Side-chain swaps in a nanobody against a Polynucleobacter copper-binding protein

The target is a copper-binding protein from Polynucleobacter, or possibly one domain of it: MKKFVFGILFLITSLSWAAPDWTKAQIVKVEPERHRIVLKHERIQSIDMDAMTMLFDTAPKLNLKGYKAGDQVRFQVKISDGALEVVALEKAP

The starting nanobody, numbered sequentially along its chain, is: QVQLVESGGGLVQAEGSLRLSCLVSGDLSSFPYMGWYRQAPGKQREFVARIIVGMPILYADSVRGRFTISKDNSKKTLYLQMGSLQPEDTAVYYCRLISTGDYWGQGTQVTVSS

Every structure and binding outcome described here comes from computation rather than measurement.

Round 1. Tyr59Trp in CDR2 and Gly101Glu in CDR3 are together predicted to improve binding, and the variant becomes the current lead. Gly101 only grazes the target's Leu55, whereas glutamate forms a salt bridge with its Lys29, a plausible source of the gain. Neither residue at position 59 makes steady contact. Elsewhere, binder Tyr33 gains packing against target Gly82 and Ala83, and binder Tyr37 hydrogen-bonds to the backbone of target Asp81.

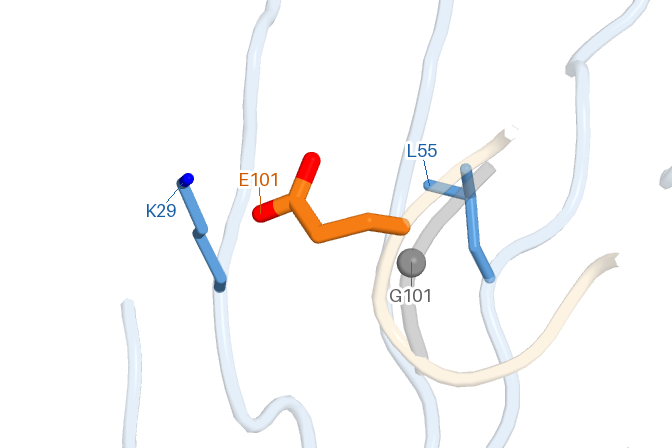
Gly101Glu beside target Lys29 and Leu55, with the old residue gray, the new one orange and the target's residues blue. Throughout, dashed lines are the polar contacts of just the one model drawn; the text follows the consensus of the predictions, so the two can differ.

Round 2. The CDR3 swaps Ile98Thr and Asp102Ile give a poorer predicted binder than the current lead. Ile98 rests against target Met54 and Leu55, while the smaller, more polar threonine scarcely reaches Leu55. Ile102 does meet that leucine but gives up aspartate's salt bridge to target Arg36. The recently gained contacts of binder Tyr33 and Tyr37 also disappear.

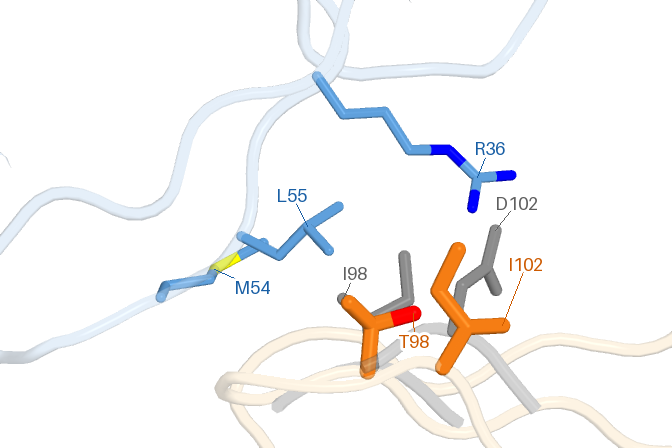
Ile98Thr and Asp102Ile with target Arg36, Met54 and Leu55.

Round 3. Thr100His and Asp102Tyr, both in CDR3, are predicted to impair binding severely. Histidine keeps threonine's contact with target Val38 and adds Thr53. Tyrosine lies against target Arg36, Leu55 and Asp57, hydrogen-bonding to the last. These additions apparently cannot offset losing the Arg36 salt bridge and the same contacts of binder Tyr33 and Tyr37.

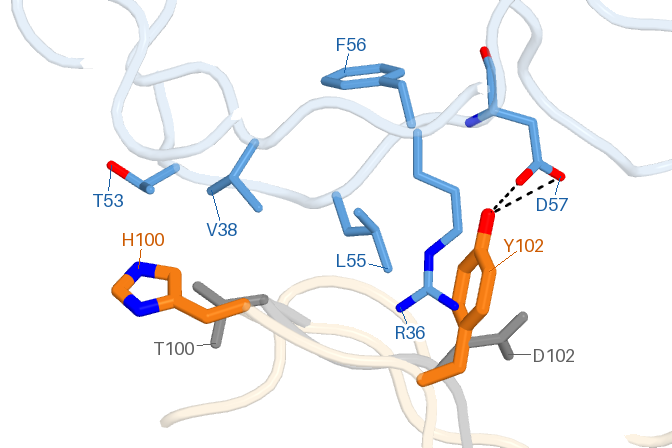
Thr100His and Asp102Tyr among target Arg36, Val38, Thr53, Leu55 and Asp57.

Round 4. Pairing Tyr33Trp in CDR1 with Asp102Gly yields a far poorer predicted binder. In the current lead, Tyr33 contacts target Met54, Gly82 and Ala83 and hydrogen-bonds to the Gly82 backbone. The variant cannot be placed reliably, so tryptophan's bulk and the missing charge at 102 remain only possible causes.

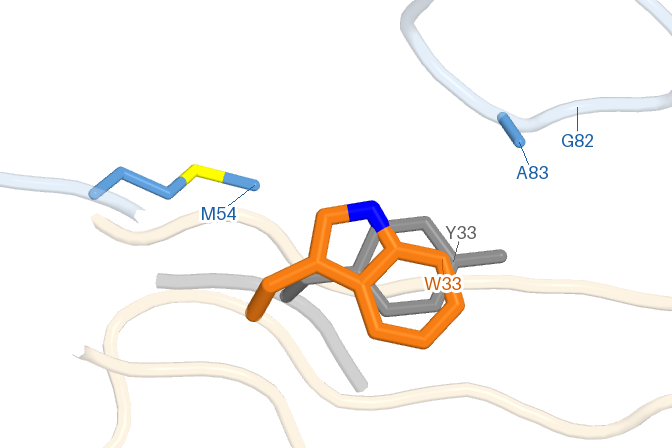
Tyr33Trp with target Met54, Gly82 and Ala83.

Round 5. Ser30Ile in CDR1, Met55Gln and Leu58Arg in CDR2, and Ser99Asn in CDR3 make a better predicted binder, and all are carried forward. Met55 lies against target Ile47 and Met49; glutamine contacts Ile47 and Ile79 and hydrogen-bonds to the Ile47 backbone. Arg58 replaces leucine's glancing contacts with a salt bridge to target Asp81. These polar pairings may explain the gain, although binder Tyr37 loses its hydrogen bond. Position 30 still makes no steady contact, and position 99 retains its backbone hydrogen bond with target Leu55.

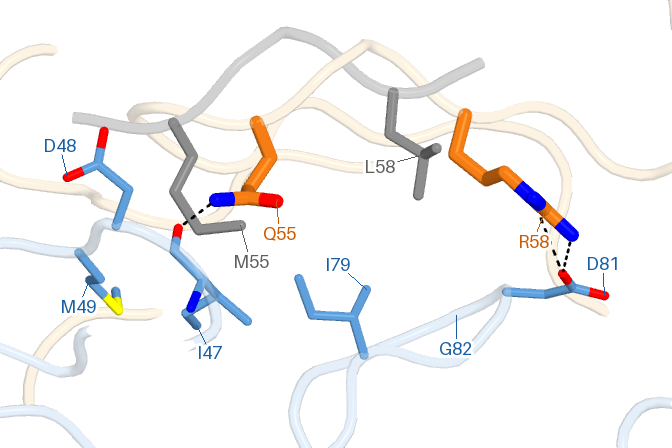
Met55Gln and Leu58Arg near target Ile47, Met49, Ile79 and Asp81.

Round 6. Thr100Val with Asp102Leu is predicted to impair binding relative to the new lead. Valine, similar in shape to threonine, preserves the contacts with target Val38 and Thr53. Leucine exchanges the salt bridge to target Arg36 for nonpolar contact with Leu55, which seems the likelier cost.

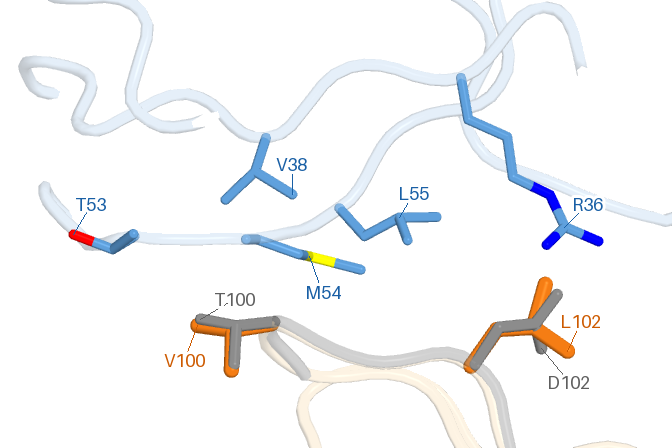
Thr100Val and Asp102Leu with target Arg36, Val38, Thr53 and Leu55.

Round 7. With Ile52Val in CDR2 and Thr100Asn, the nanobody is a much poorer predicted binder. Ile52 sits against target Leu84, which the shorter valine only brushes. Asparagine, lacking threonine's methyl group, makes only faint contact with target Val38 and Thr53. Looser packing at both sites may account for the decline.

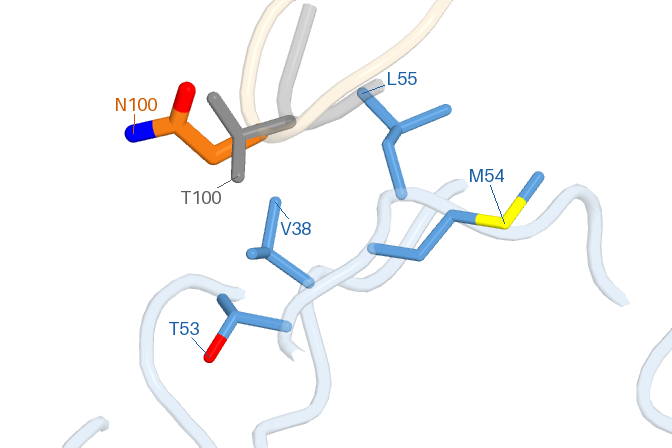
Thr100Asn beside target Val38, Thr53, Met54 and Leu55.

Round 8. Together, Gln55Ala, Asn99Phe, Thr100Leu and Glu101Gly are predicted to impair binding. Alanine cannot supply glutamine's hydrogen bond to target Ile47. Phe99 keeps the backbone bond and, like Leu100, touches target Thr53, but position 100 loses target Val38. Glu101 by now only skims target Lys29, so its removal may matter less.

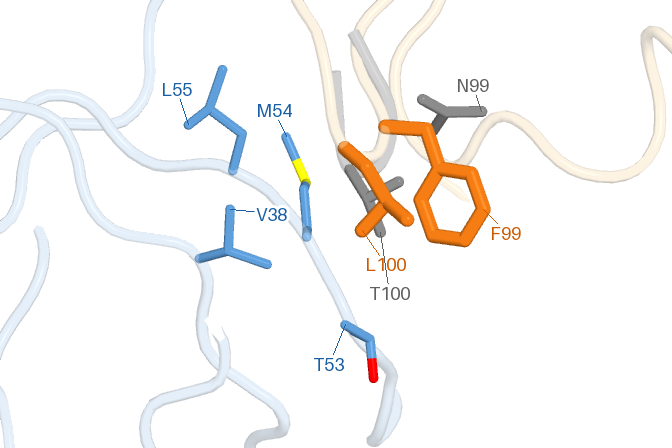
Asn99Phe and Thr100Leu with target Val38, Thr53, Met54 and Leu55.

Round 9. Ile98Glu and Glu101Leu produce a far poorer predicted binder. No dependable arrangement of the complex emerges, leaving the new contacts unknown. One reasonable inference is that a charge at 98 suits the nonpolar side chains of target Met54 and Leu55 poorly.

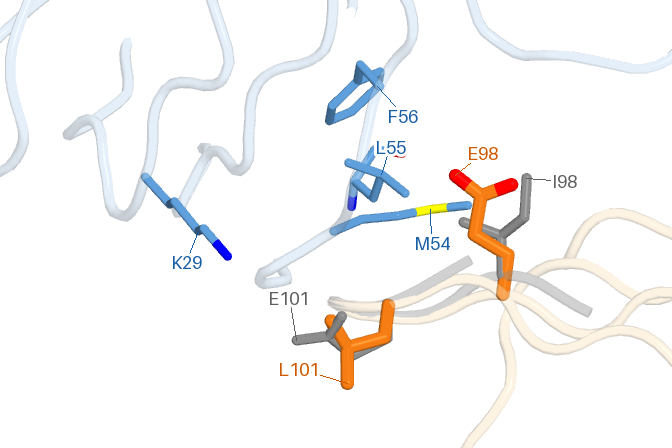
Ile98Glu and Glu101Leu with target Lys29, Met54, Leu55 and Phe56.

Round 10. Tyr33Asn and the CDR2 swap Ile57Pro are predicted to improve binding, and both join the current lead. Asn33 gives up tyrosine's contacts with target Gly82 and Ala83 and settles against Met54, while position 57 has no steady contact before or after. The nanobody shifts: its Phe47 moves from target Asp81 to Ala83, its Ile52 moves from target Leu84 to Met49, and its Gln55 leaves target Ile79 and adds a hydrogen bond to the Asp48 backbone. The benefit may lie in this reseating, which either swap could cause.

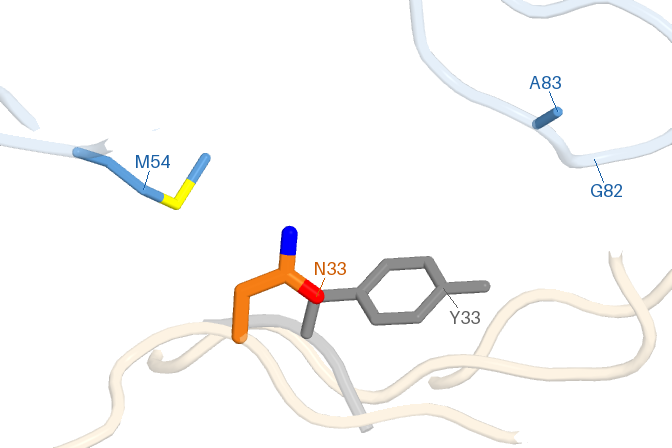
Tyr33Asn beside target Met54, Gly82 and Ala83.

Round 11. Combining Arg50Ile in CDR2 with Asp102Gly is predicted to impair binding greatly. In the current lead, Arg50 hydrogen-bonds to the backbone of target Gly82, and Asp102 pairs with target Arg36. Neither replacement has a side chain capable of these interactions, perhaps explaining why the variant's placement is uncertain.

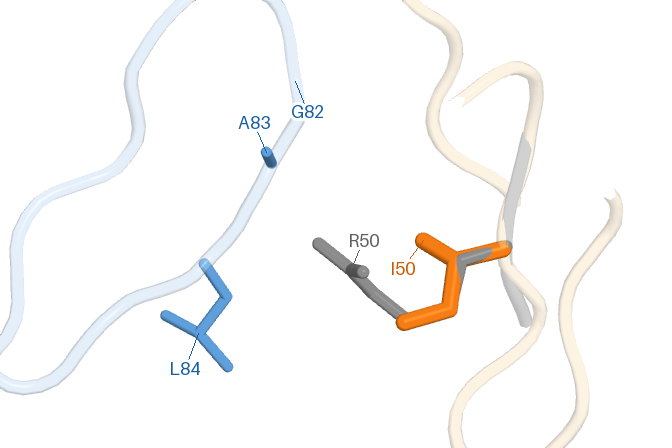
Arg50Ile, overlaid on the earlier design's pose, with target Gly82, Ala83 and Leu84.

Round 12. Arg96Lys in CDR3 and Thr100Val make a poorer predicted binder. Arg96, although near the like charge of target Arg36, forms a salt bridge with target Asp57; lysine keeps the charge but finds no steady partner. Valine retains target Val38 and adds Thr53. The nanobody also shifts, undoing several contacts gained in round 10.

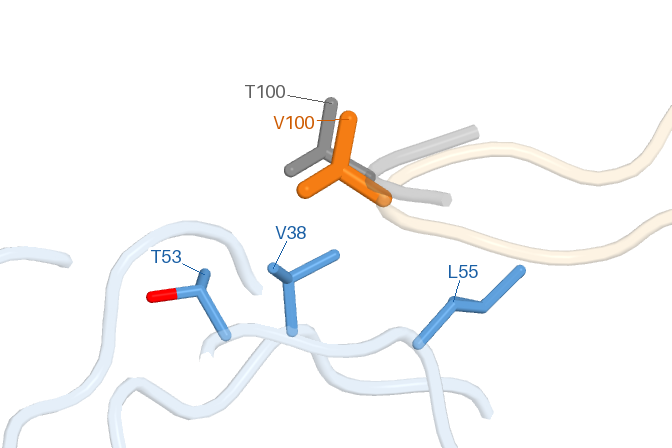
Thr100Val with target Val38, Thr53 and Leu55.

Round 13. Ile98Met and Thr100Ala are predicted to impair binding sharply. Methionine only grazes target Leu55, and alanine hardly reaches target Val38, where the original residues both pack. This suggests that the surface favors the compact, branched shapes of isoleucine and threonine, and that nonpolar character alone is insufficient.

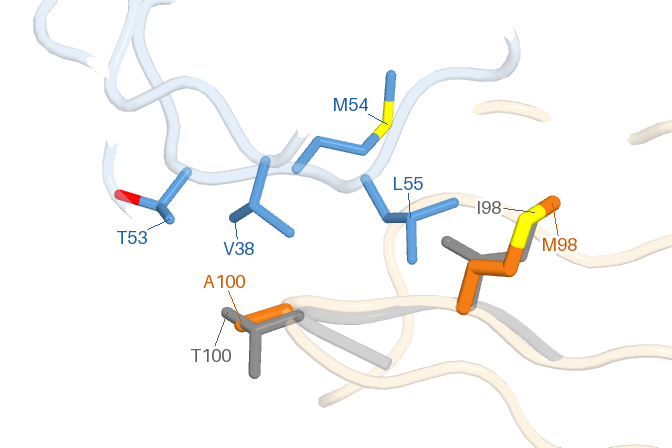
Ile98Met and Thr100Ala near target Val38, Thr53, Met54 and Leu55.

Round 14. The variant carrying Ile98Asp and Asp102Glu is a far poorer predicted binder. Asp98 still meets target Leu55, but sets a charge against a nonpolar side chain. The longer Glu102 bridges to target Arg34 as well as Arg36, yet approaches the negatively charged Asp57. Either mismatch could outweigh the added bridge, and binder Asn33 also loses target Met54.

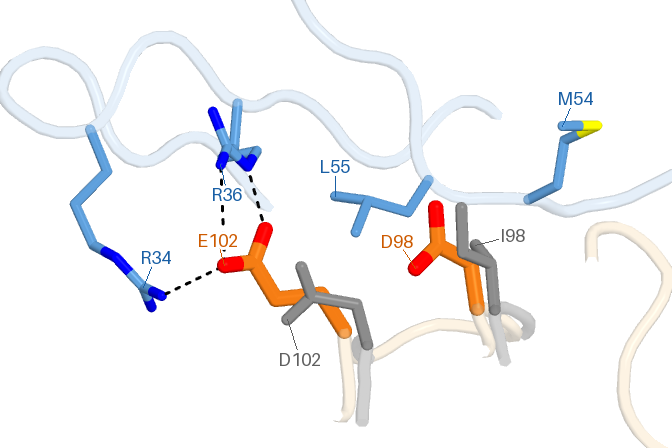
Ile98Asp and Asp102Glu with target Arg34, Arg36, Met54 and Leu55.

Round 15. Arg96Met plus Thr100Ser is predicted to impair binding. Neutral methionine forfeits the salt bridge to target Asp57, and relieving the repulsion from target Arg36 apparently does not compensate. Serine, a methyl group short of threonine, only brushes target Val38. Binder Asn33, Phe47 and Ile52 again lose their round 10 contacts.

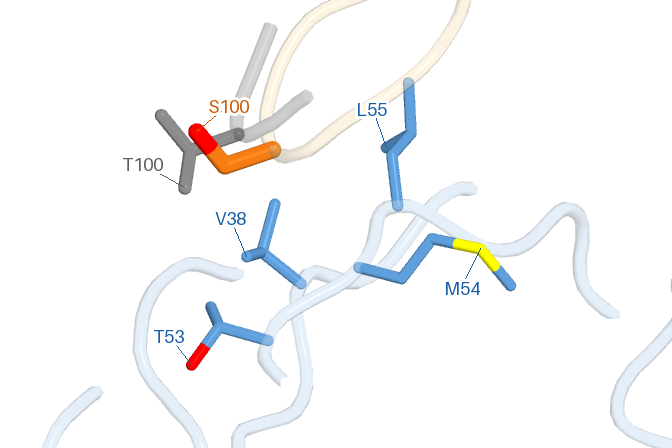
Thr100Ser beside target Val38, Thr53, Met54 and Leu55.

Round 16. Arg50Tyr, Arg96Gln, Asn99Gly and Glu101Asp leave a much poorer predicted binder. They remove the arginines that engage target Gly82 and Asp57, and glycine may loosen the backbone that pairs with target Leu55. Without a trustworthy model of the complex, the cause stays unresolved.

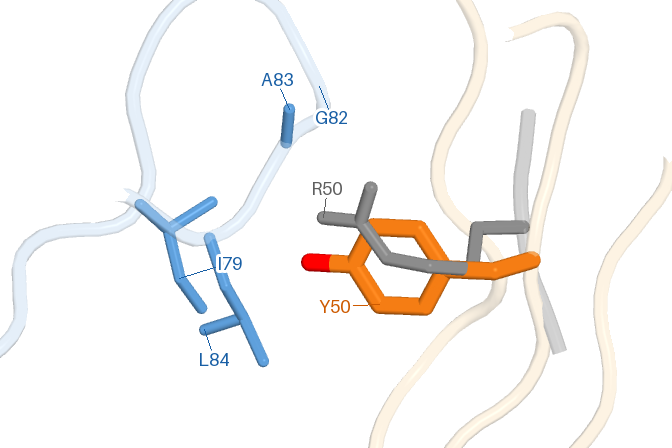
Arg50Tyr with target Ile79, Gly82, Ala83 and Leu84.

Round 17. As a set, Arg96Thr, Ile98Val, Asn99Gly and Glu101Asp are predicted to impair binding severely. Val98 and Gly99 preserve the packing and backbone bond with target Leu55, and Asp101 gains a salt bridge to target Arg36. However, Thr96 loses the bridge to target Asp57, and the nanobody shifts, dropping contacts of its Ile52 with target Met49 and its Gln55 with target Asp48. These changes only partly explain so large a decline.

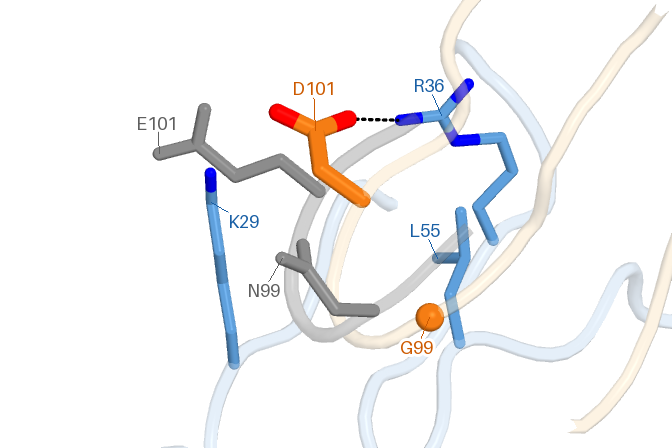
Asn99Gly and Glu101Asp near target Lys29, Arg36 and Leu55.

The best design overall is the lead from round 10, which carries Ser30Ile, Tyr33Asn, Met55Gln, Ile57Pro, Leu58Arg, Tyr59Trp, Ser99Asn and Gly101Glu. It is a far better predicted binder than the starting nanobody, with an interface modelled at moderate confidence.

Its sequence is: QVQLVESGGGLVQAEGSLRLSCLVSGDLSIFPNMGWYRQAPGKQREFVARIIVGQPPRWADSVRGRFTISKDNSKKTLYLQMGSLQPEDTAVYYCRLINTEDYWGQGTQVTVSS

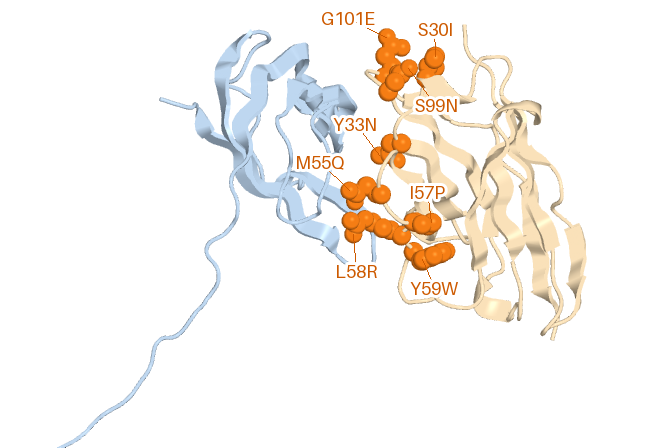
The whole final complex, with the target pale blue, the binder pale orange and side chains that differ from the start as orange spheres.

The predictions favor a CDR3 fitted closely to the target strand around Leu55. Binder position 98 suits a branched, nonpolar isoleucine, position 99 contributes a backbone hydrogen bond, and threonine at 100 fits target Val38. Complementary charges flank this segment, with binder Arg96 facing target Asp57 and binder Asp102 facing target Arg36.

Outside CDR3, the predictions favor covering the target's Met49, Met52 and Met54 with modestly sized side chains, here binder Pro32, Asn33, Ile52 and Val53, and laying the aromatic framework residue Phe47 over target Gly82 and Ala83. Long hydrogen-bond donors, binder Arg50 and Gln55, reach the target's backbone. The salt bridges first made by binder Arg58 and Glu101 do not persist in the final model and seem less central.

The changes to avoid appear to be acidic residues at 98, reshaping Thr100, and replacing Arg50, Arg96 or Asp102, even when a substitute adds contacts. Because every round combines swaps, each of these single-position preferences remains an inference.